The target was the regulatory protein RecX from Shewanella: MDVAVALLARRDYGREQLKSRLLGKGFESSEVEQTLDSLEAKGFIDDQRFAAALLRSHIAKAHGPGKVRQALMQKGLNKQCIEQVLDASDCDWFALARTRALKKFGDSPADDMKEKARRIRHLMGQGFSYDQVAYALEYDPYD

The starting design was a 63-residue minibinder: MKELKEIHKALSKAKKATKAFLKEVAGDDELYKRGTAVRQNLFKPQAKVFFLIKEVEAEEARQ

The site lay mainly at the target's C-terminal end. Helices supplied F94, A95, Y130, D131, A134 and Y135, and loops supplied D92 and the stretch from E138 to D143, making a surface rich in aromatic rings and acidic groups. The binder's helix 1 faced the acidic tail, while its helix 2 lay across the aromatic residues.

All structures and effects on binding here came from prediction, and none was measured. Each round edited the template, meaning the best design so far, and was judged against it.

## Round 1: K15E+K19R

In helix 1, the binder's K15 and K19 formed salt bridges with the target's D140 and E138, respectively. The K15E+K19R variant was predicted to bind far worse, and the edits were dropped. It could not be placed on the target with confidence. A glutamate facing D140 may have turned attraction into repulsion, though the two edits were not separated.

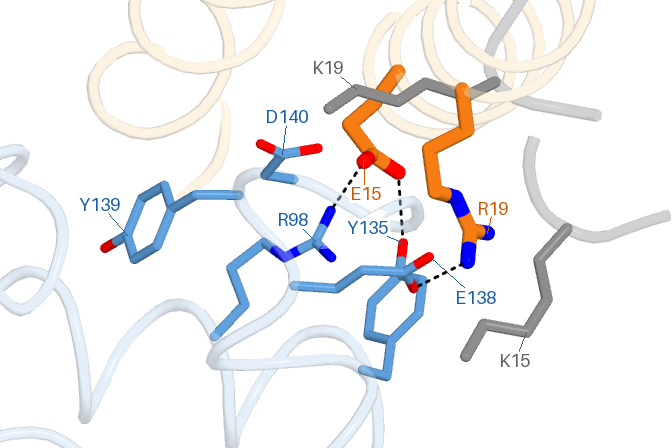
K15E+K19R near the target's E138, Y139 and D140, with old side chains in gray, new ones in orange and target residues in blue. The close-ups each come from a single predicted structure, whose polar contacts are dashed; the text goes by what most predictions agree on, which may be fewer bonds.

## Round 2: F43Y

The binder's F43, in helix 2, packed against the target's D131, A134 and Y135. With F43Y introduced, the computed verdict was an improvement, and the variant became the template. Tyrosine kept the same partners, so the contacts did not explain the gain. Its hydroxyl may simply have suited a partly polar patch.

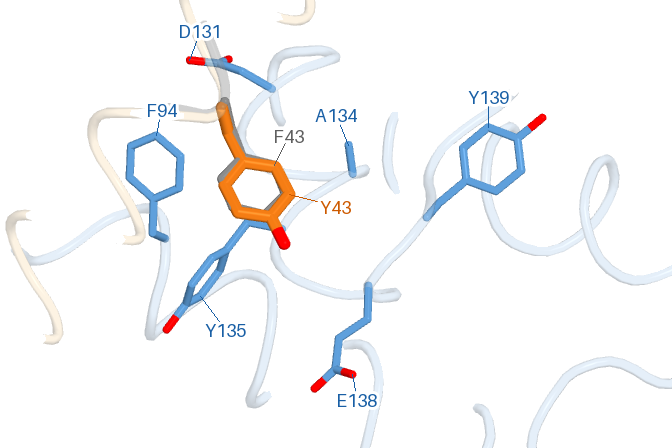
F43Y beside the target's D131, A134 and Y135.

## Round 3: F50K

Farther along helix 2, F50 rested on the target's P141 and Y142. After F50K, the predicted affinity was far lower, and phenylalanine stayed. No reliable binding arrangement emerged. Proline and tyrosine rings pair well with a flat, nonpolar face, which a flexible, charged lysine could not offer.

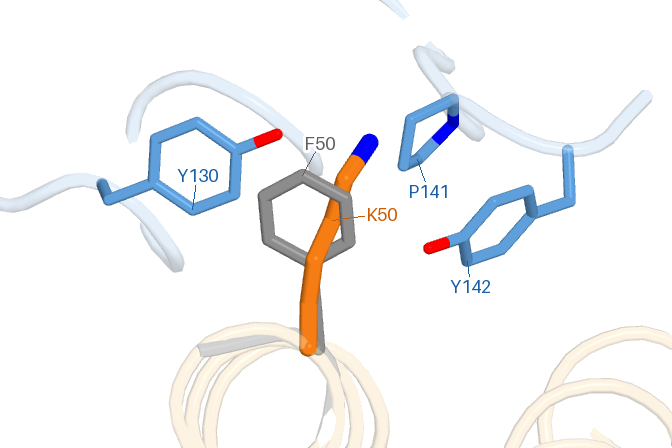
F50K overlaid on the earlier design's pose, with the target's Y130, P141 and Y142.

## Round 4: Y43D

The template's Y43 lay against the target's D131, A134 and Y135. Swapping in Y43D gave a much weaker binder in the prediction, so the template stood. The complex became uncertain. Aspartate probably lost the packing that both phenylalanine and tyrosine had provided, while bringing a negative charge near D131.

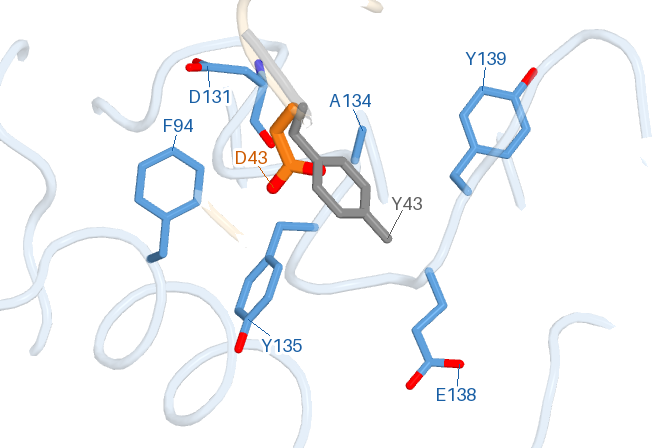
Y43D overlaid on the earlier design's pose, near the target's D131, A134 and Y135.

## Round 5: I53W

The binder's I53, in helix 2, only grazed the target's Y142. I53W yielded a binder expected to grip less firmly than the template, and it was set aside. Tryptophan did pack against Y142, so the visible contacts did not account for the loss. More contact was no guarantee of a better design.

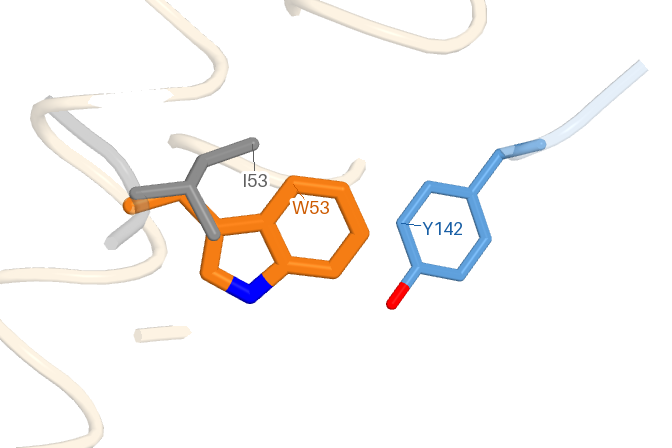
I53W next to the target's Y142.

## Round 6: K16Y+F50I

The binder's K16 brushed the target's D143, while F50 sat on P141 and Y142. With K16Y+F50I included, the binder was predicted to fall far short of the template, and neither edit was kept. Its position on the target was unresolved. Together with F50K, this suggested that position 50 needed a ring rather than just a nonpolar side chain, although K16Y could have contributed.

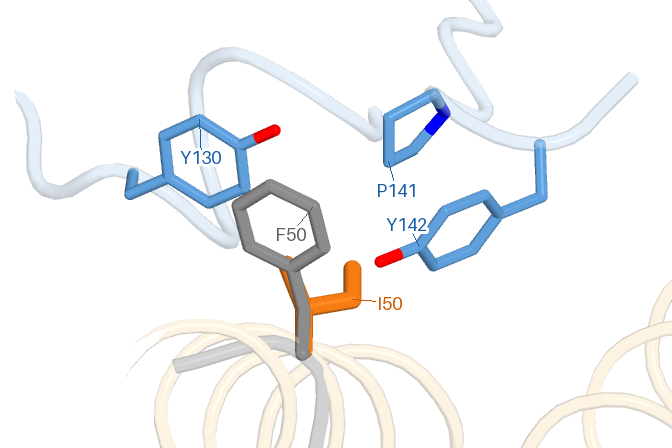
F50I overlaid on the earlier design's pose, with the target's Y130, P141 and Y142.

## Round 7: K15H+T36F

The binder's K15 paired with the target's D140, and T36, in helix 2, lightly touched Y135. The K15H+T36F variant was modelled as binding far worse and was discarded. No dependable complex was found. Mostly uncharged histidine may have been a poor partner for D140, or the bulky phenylalanine may have crowded the interface.

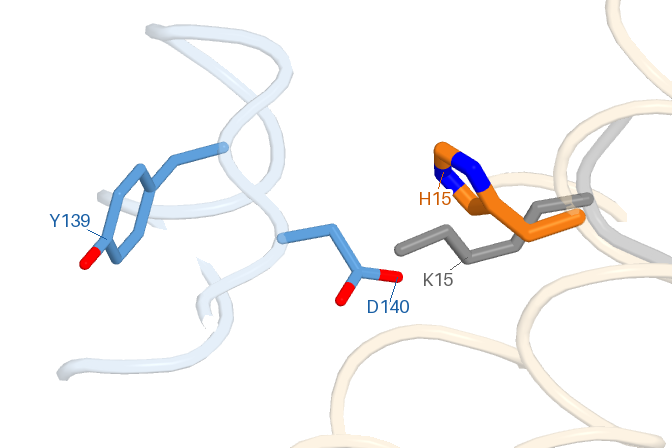
K15H overlaid on the earlier design's pose, near the target's Y139 and D140.

## Round 8: F51K

In helix 2, F51 packed against the target's Y130. When F51K was introduced, the predicted verdict was severe impairment, so F51 remained. The variant had no convincing placement. As at position 50, replacing a ring with lysine probably removed important nonpolar packing, and the target's overall acidity did not make up for it.

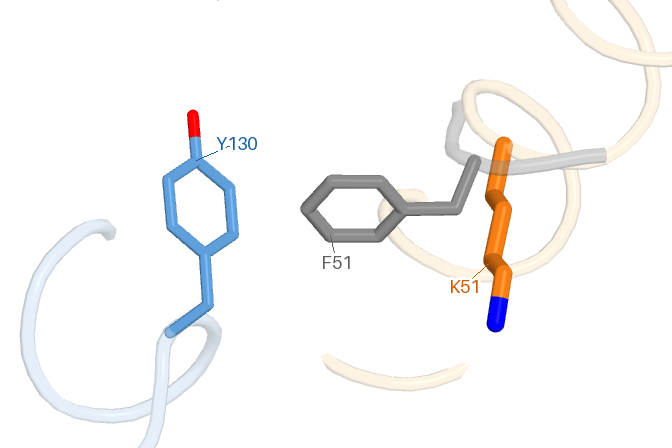
F51K beside the target's Y130.

## Round 9: Q40D

The binder's Q40, in helix 2, hydrogen-bonded to the target's D92 and Y135 and packed against F94 and Y135. After Q40D, the computed affinity was much lower, and the edit was rejected. The binding geometry was left in doubt. Aspartate is shorter, lacks glutamine's hydrogen-bond donor and would likely have repelled D92.

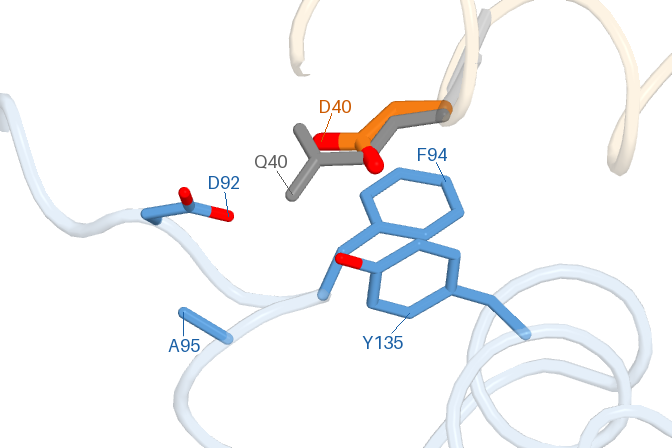
Q40D overlaid on the earlier design's pose, among the target's D92, F94 and Y135.

## Round 10: Q46L+A47L

In helix 2, Q46 made glancing contact with the target's D140, and A47 packed against Y130. Swapping in Q46L+A47L left a weaker predicted binder, and the template was unchanged. L46 still only skimmed D140, while L47 reached Y130, D131 and P141. The extra bulk may have fitted poorly, or a nonpolar side chain may have been unwelcome beside D140.

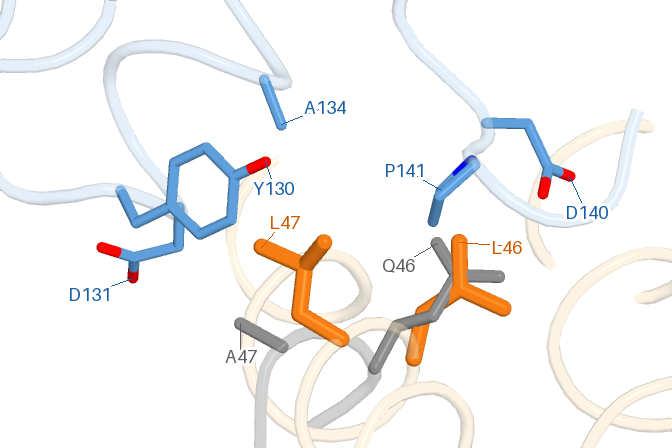
Q46L+A47L near the target's Y130, D131, D140 and P141.

## Round 11: K44Q+A47F

The binder's K44, in helix 2, lay against the target's D131, and A47 against Y130. K44Q+A47F yielded a binder predicted to hold on far less firmly, and it went no further. No trustworthy pose was obtained. Both enlargements of A47 had now accompanied losses, hinting at limited room, but neither was tested alone, and this variant also removed a positive charge near D131.

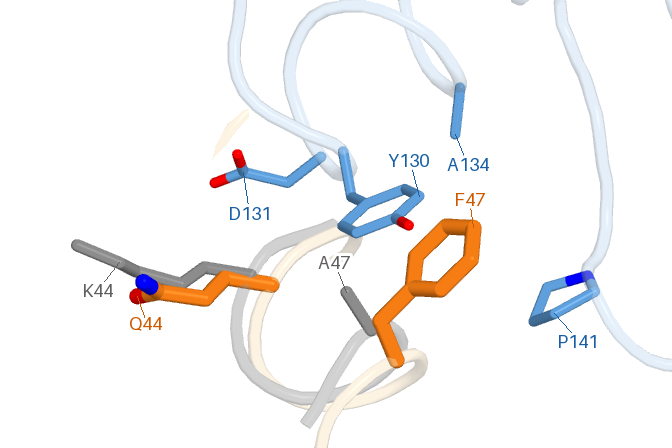
K44Q+A47F near the target's Y130, D131, A134 and P141.

## Round 12: K16Q

The binder's K16 made only light contact with the target's D143. With K16Q included, the binder was expected to underperform the template, so lysine was retained. Glutamine found no stable partner. Charges attract over a distance, so even a loosely placed lysine probably helped beside the acidic tail.

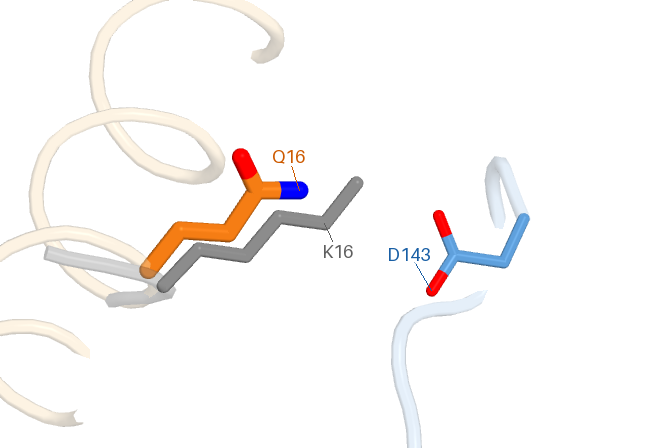
K16Q near the target's D143.

## Round 13: Q40V

The template's Q40 had hydrogen bonds to the target's D92 and Y135, plus packing against F94 and Y135. The Q40V variant was predicted to bind worse and was not adopted. Valine kept the packing but lost the hydrogen bonds, and the binder's R39 now came close to the target's similarly charged R98. The loss was milder than with aspartate, plausibly because valine brought no negative charge toward D92.

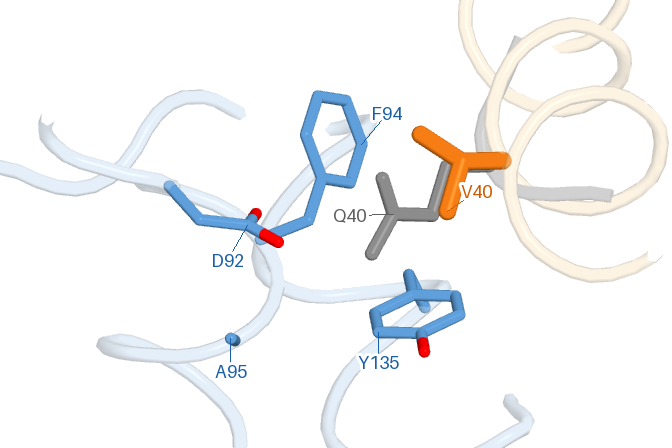
Q40V among the target's D92, F94 and Y135.

## Round 14: K5F

Near the start of helix 1, K5 had no consistent contact with the target. With K5F introduced, the modelled verdict was an improvement, and this variant became the template. F5 packed against the target's Y142, likely adding useful ring-to-ring contact. The salt bridge from the binder's K15 to D140 disappeared, so that pairing was evidently dispensable here.

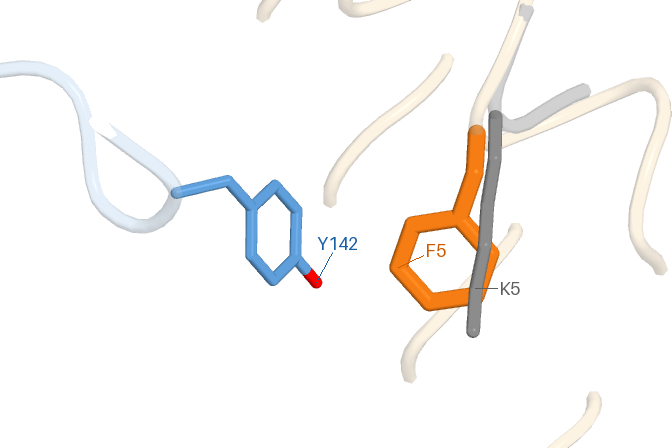
K5F beside the target's Y142.

## Round 15: Q46R

The binder's Q46 sat at the edge of contact with the target's D140. After Q46R, the predicted affinity was far lower, and glutamine stayed. Yet arginine formed a salt bridge with D140 and a hydrogen bond to the backbone of Y139. Meanwhile, the binder's K16 lost a salt bridge that it made with D143 in this template. Arginine may have shifted the tail, but this trade did not readily explain so large a drop.

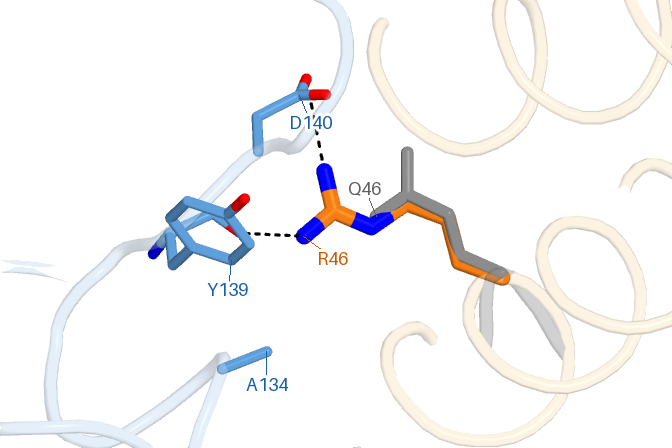
Q46R near the target's A134, Y139 and D140.

## Round 16: S12D+Y43R

In helix 1, S12 hydrogen-bonded to the target's D140, while Y43 in helix 2 packed against D131, A134 and Y135. Swapping in S12D+Y43R gave a much weaker computed binder, and both edits were abandoned. The variant lacked a well-defined pose. Either edit could have been responsible, since one set an acid opposite D140 and the other removed the ring at position 43.

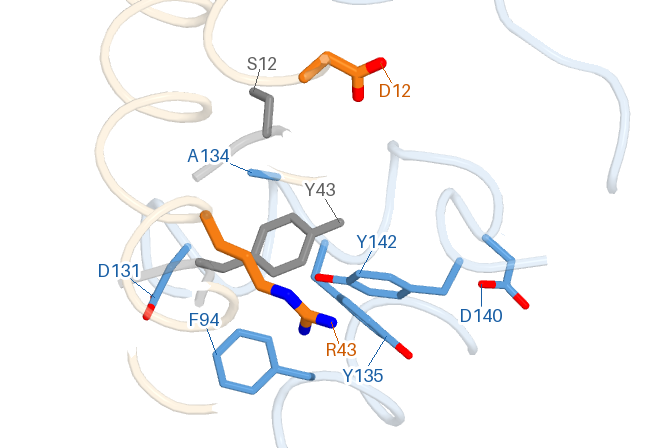
S12D+Y43R with the target's D131, A134, Y135 and D140.

## Round 17: K15R+K19R

The template's K15 lightly touched the target's Y139 and D140, and K19 formed a salt bridge with E138. K15R+K19R yielded a binder expected to grip far less firmly, so both lysines stayed. The complex could not be modelled confidently, even though both charges were preserved. Side-chain shape may therefore have mattered. K19R was shared with round 1, making it a suspect in both losses, but it was never isolated.

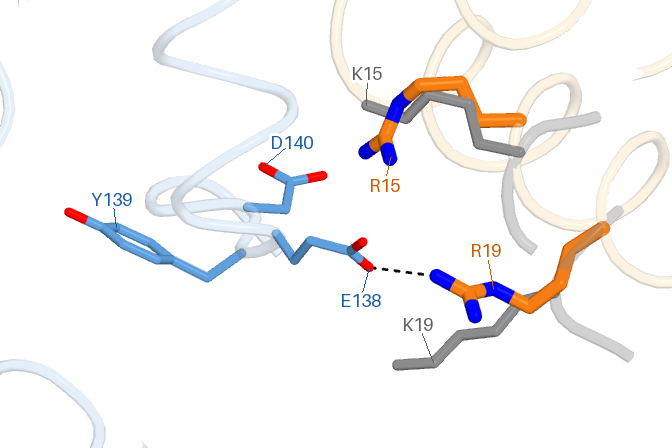
K15R+K19R near the target's E138, Y139 and D140.

## Round 18: Q40Y+P45S

The binder's Q40 hydrogen-bonded to the target's D92 and packed against F94 and Y135, whereas P45, also in helix 2, had no lasting target contact. With Q40Y+P45S included, the binder was predicted to outbind the template, and both edits were carried forward.

Y40 kept the hydrogen bond and packed against D92, F94 and Y135, while S45 still had no steady partner. The binder's K44 moved its packing from D131 to F94, Y43 lost its packing on D131, and I53 lost its packing on Y142. Tyrosine may have helped by combining a ring with a donor, and removing proline may have eased the helix. The credit could not be divided.

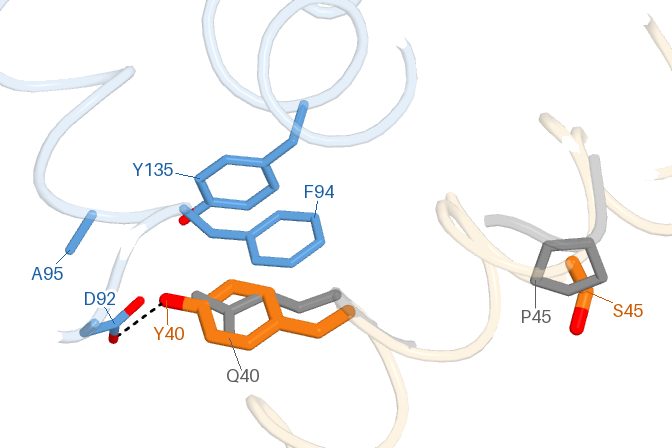
Q40Y+P45S near the target's D92, F94 and Y135.

## The resulting design

The best design carried K5F+Q40Y+F43Y+P45S: MKELFEIHKALSKAKKATKAFLKEVAGDDELYKRGTAVRYNLYKSQAKVFFLIKEVEAEEARQ

It was predicted to bind far better than the starting design, with a confidently modelled interface.

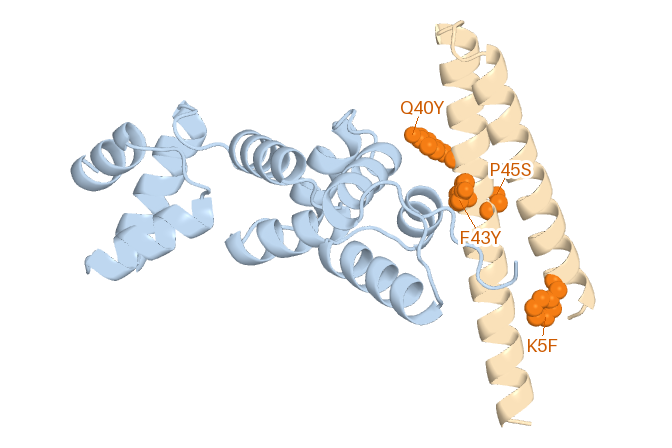
The whole final complex, with the target in pale blue, the binder in pale orange and side chains that differ from the start as orange spheres.

## What the target wanted

The predictions favored aromatic side chains along the binder's helix 2: Y43 against the target's A134 and Y135, F50 against Y130, P141 and Y142, and F51 against Y130. Position 40 appeared to want both packing against F94 and Y135 and a hydrogen bond to D92, which glutamine and tyrosine each supplied. From helix 1, F5 joined H8 against the target's Y142.

Around these rings, the favored design met the acidic tail with donors and positive charges. The binder's S12 bonded to D140, K16 paired with D143, and K19 and R39 paired with E138.

The predictions argued against trading the rings at binder positions 43, 50 and 51 for charged residues, placing acids opposite the target's acids, or neutralizing K16. They also disfavored tryptophan at 53, arginine at 46 and arginines at 15 and 19 together, and more tentatively, anything bulky in place of A47. An added contact or salt bridge was not in itself a sign of better predicted binding.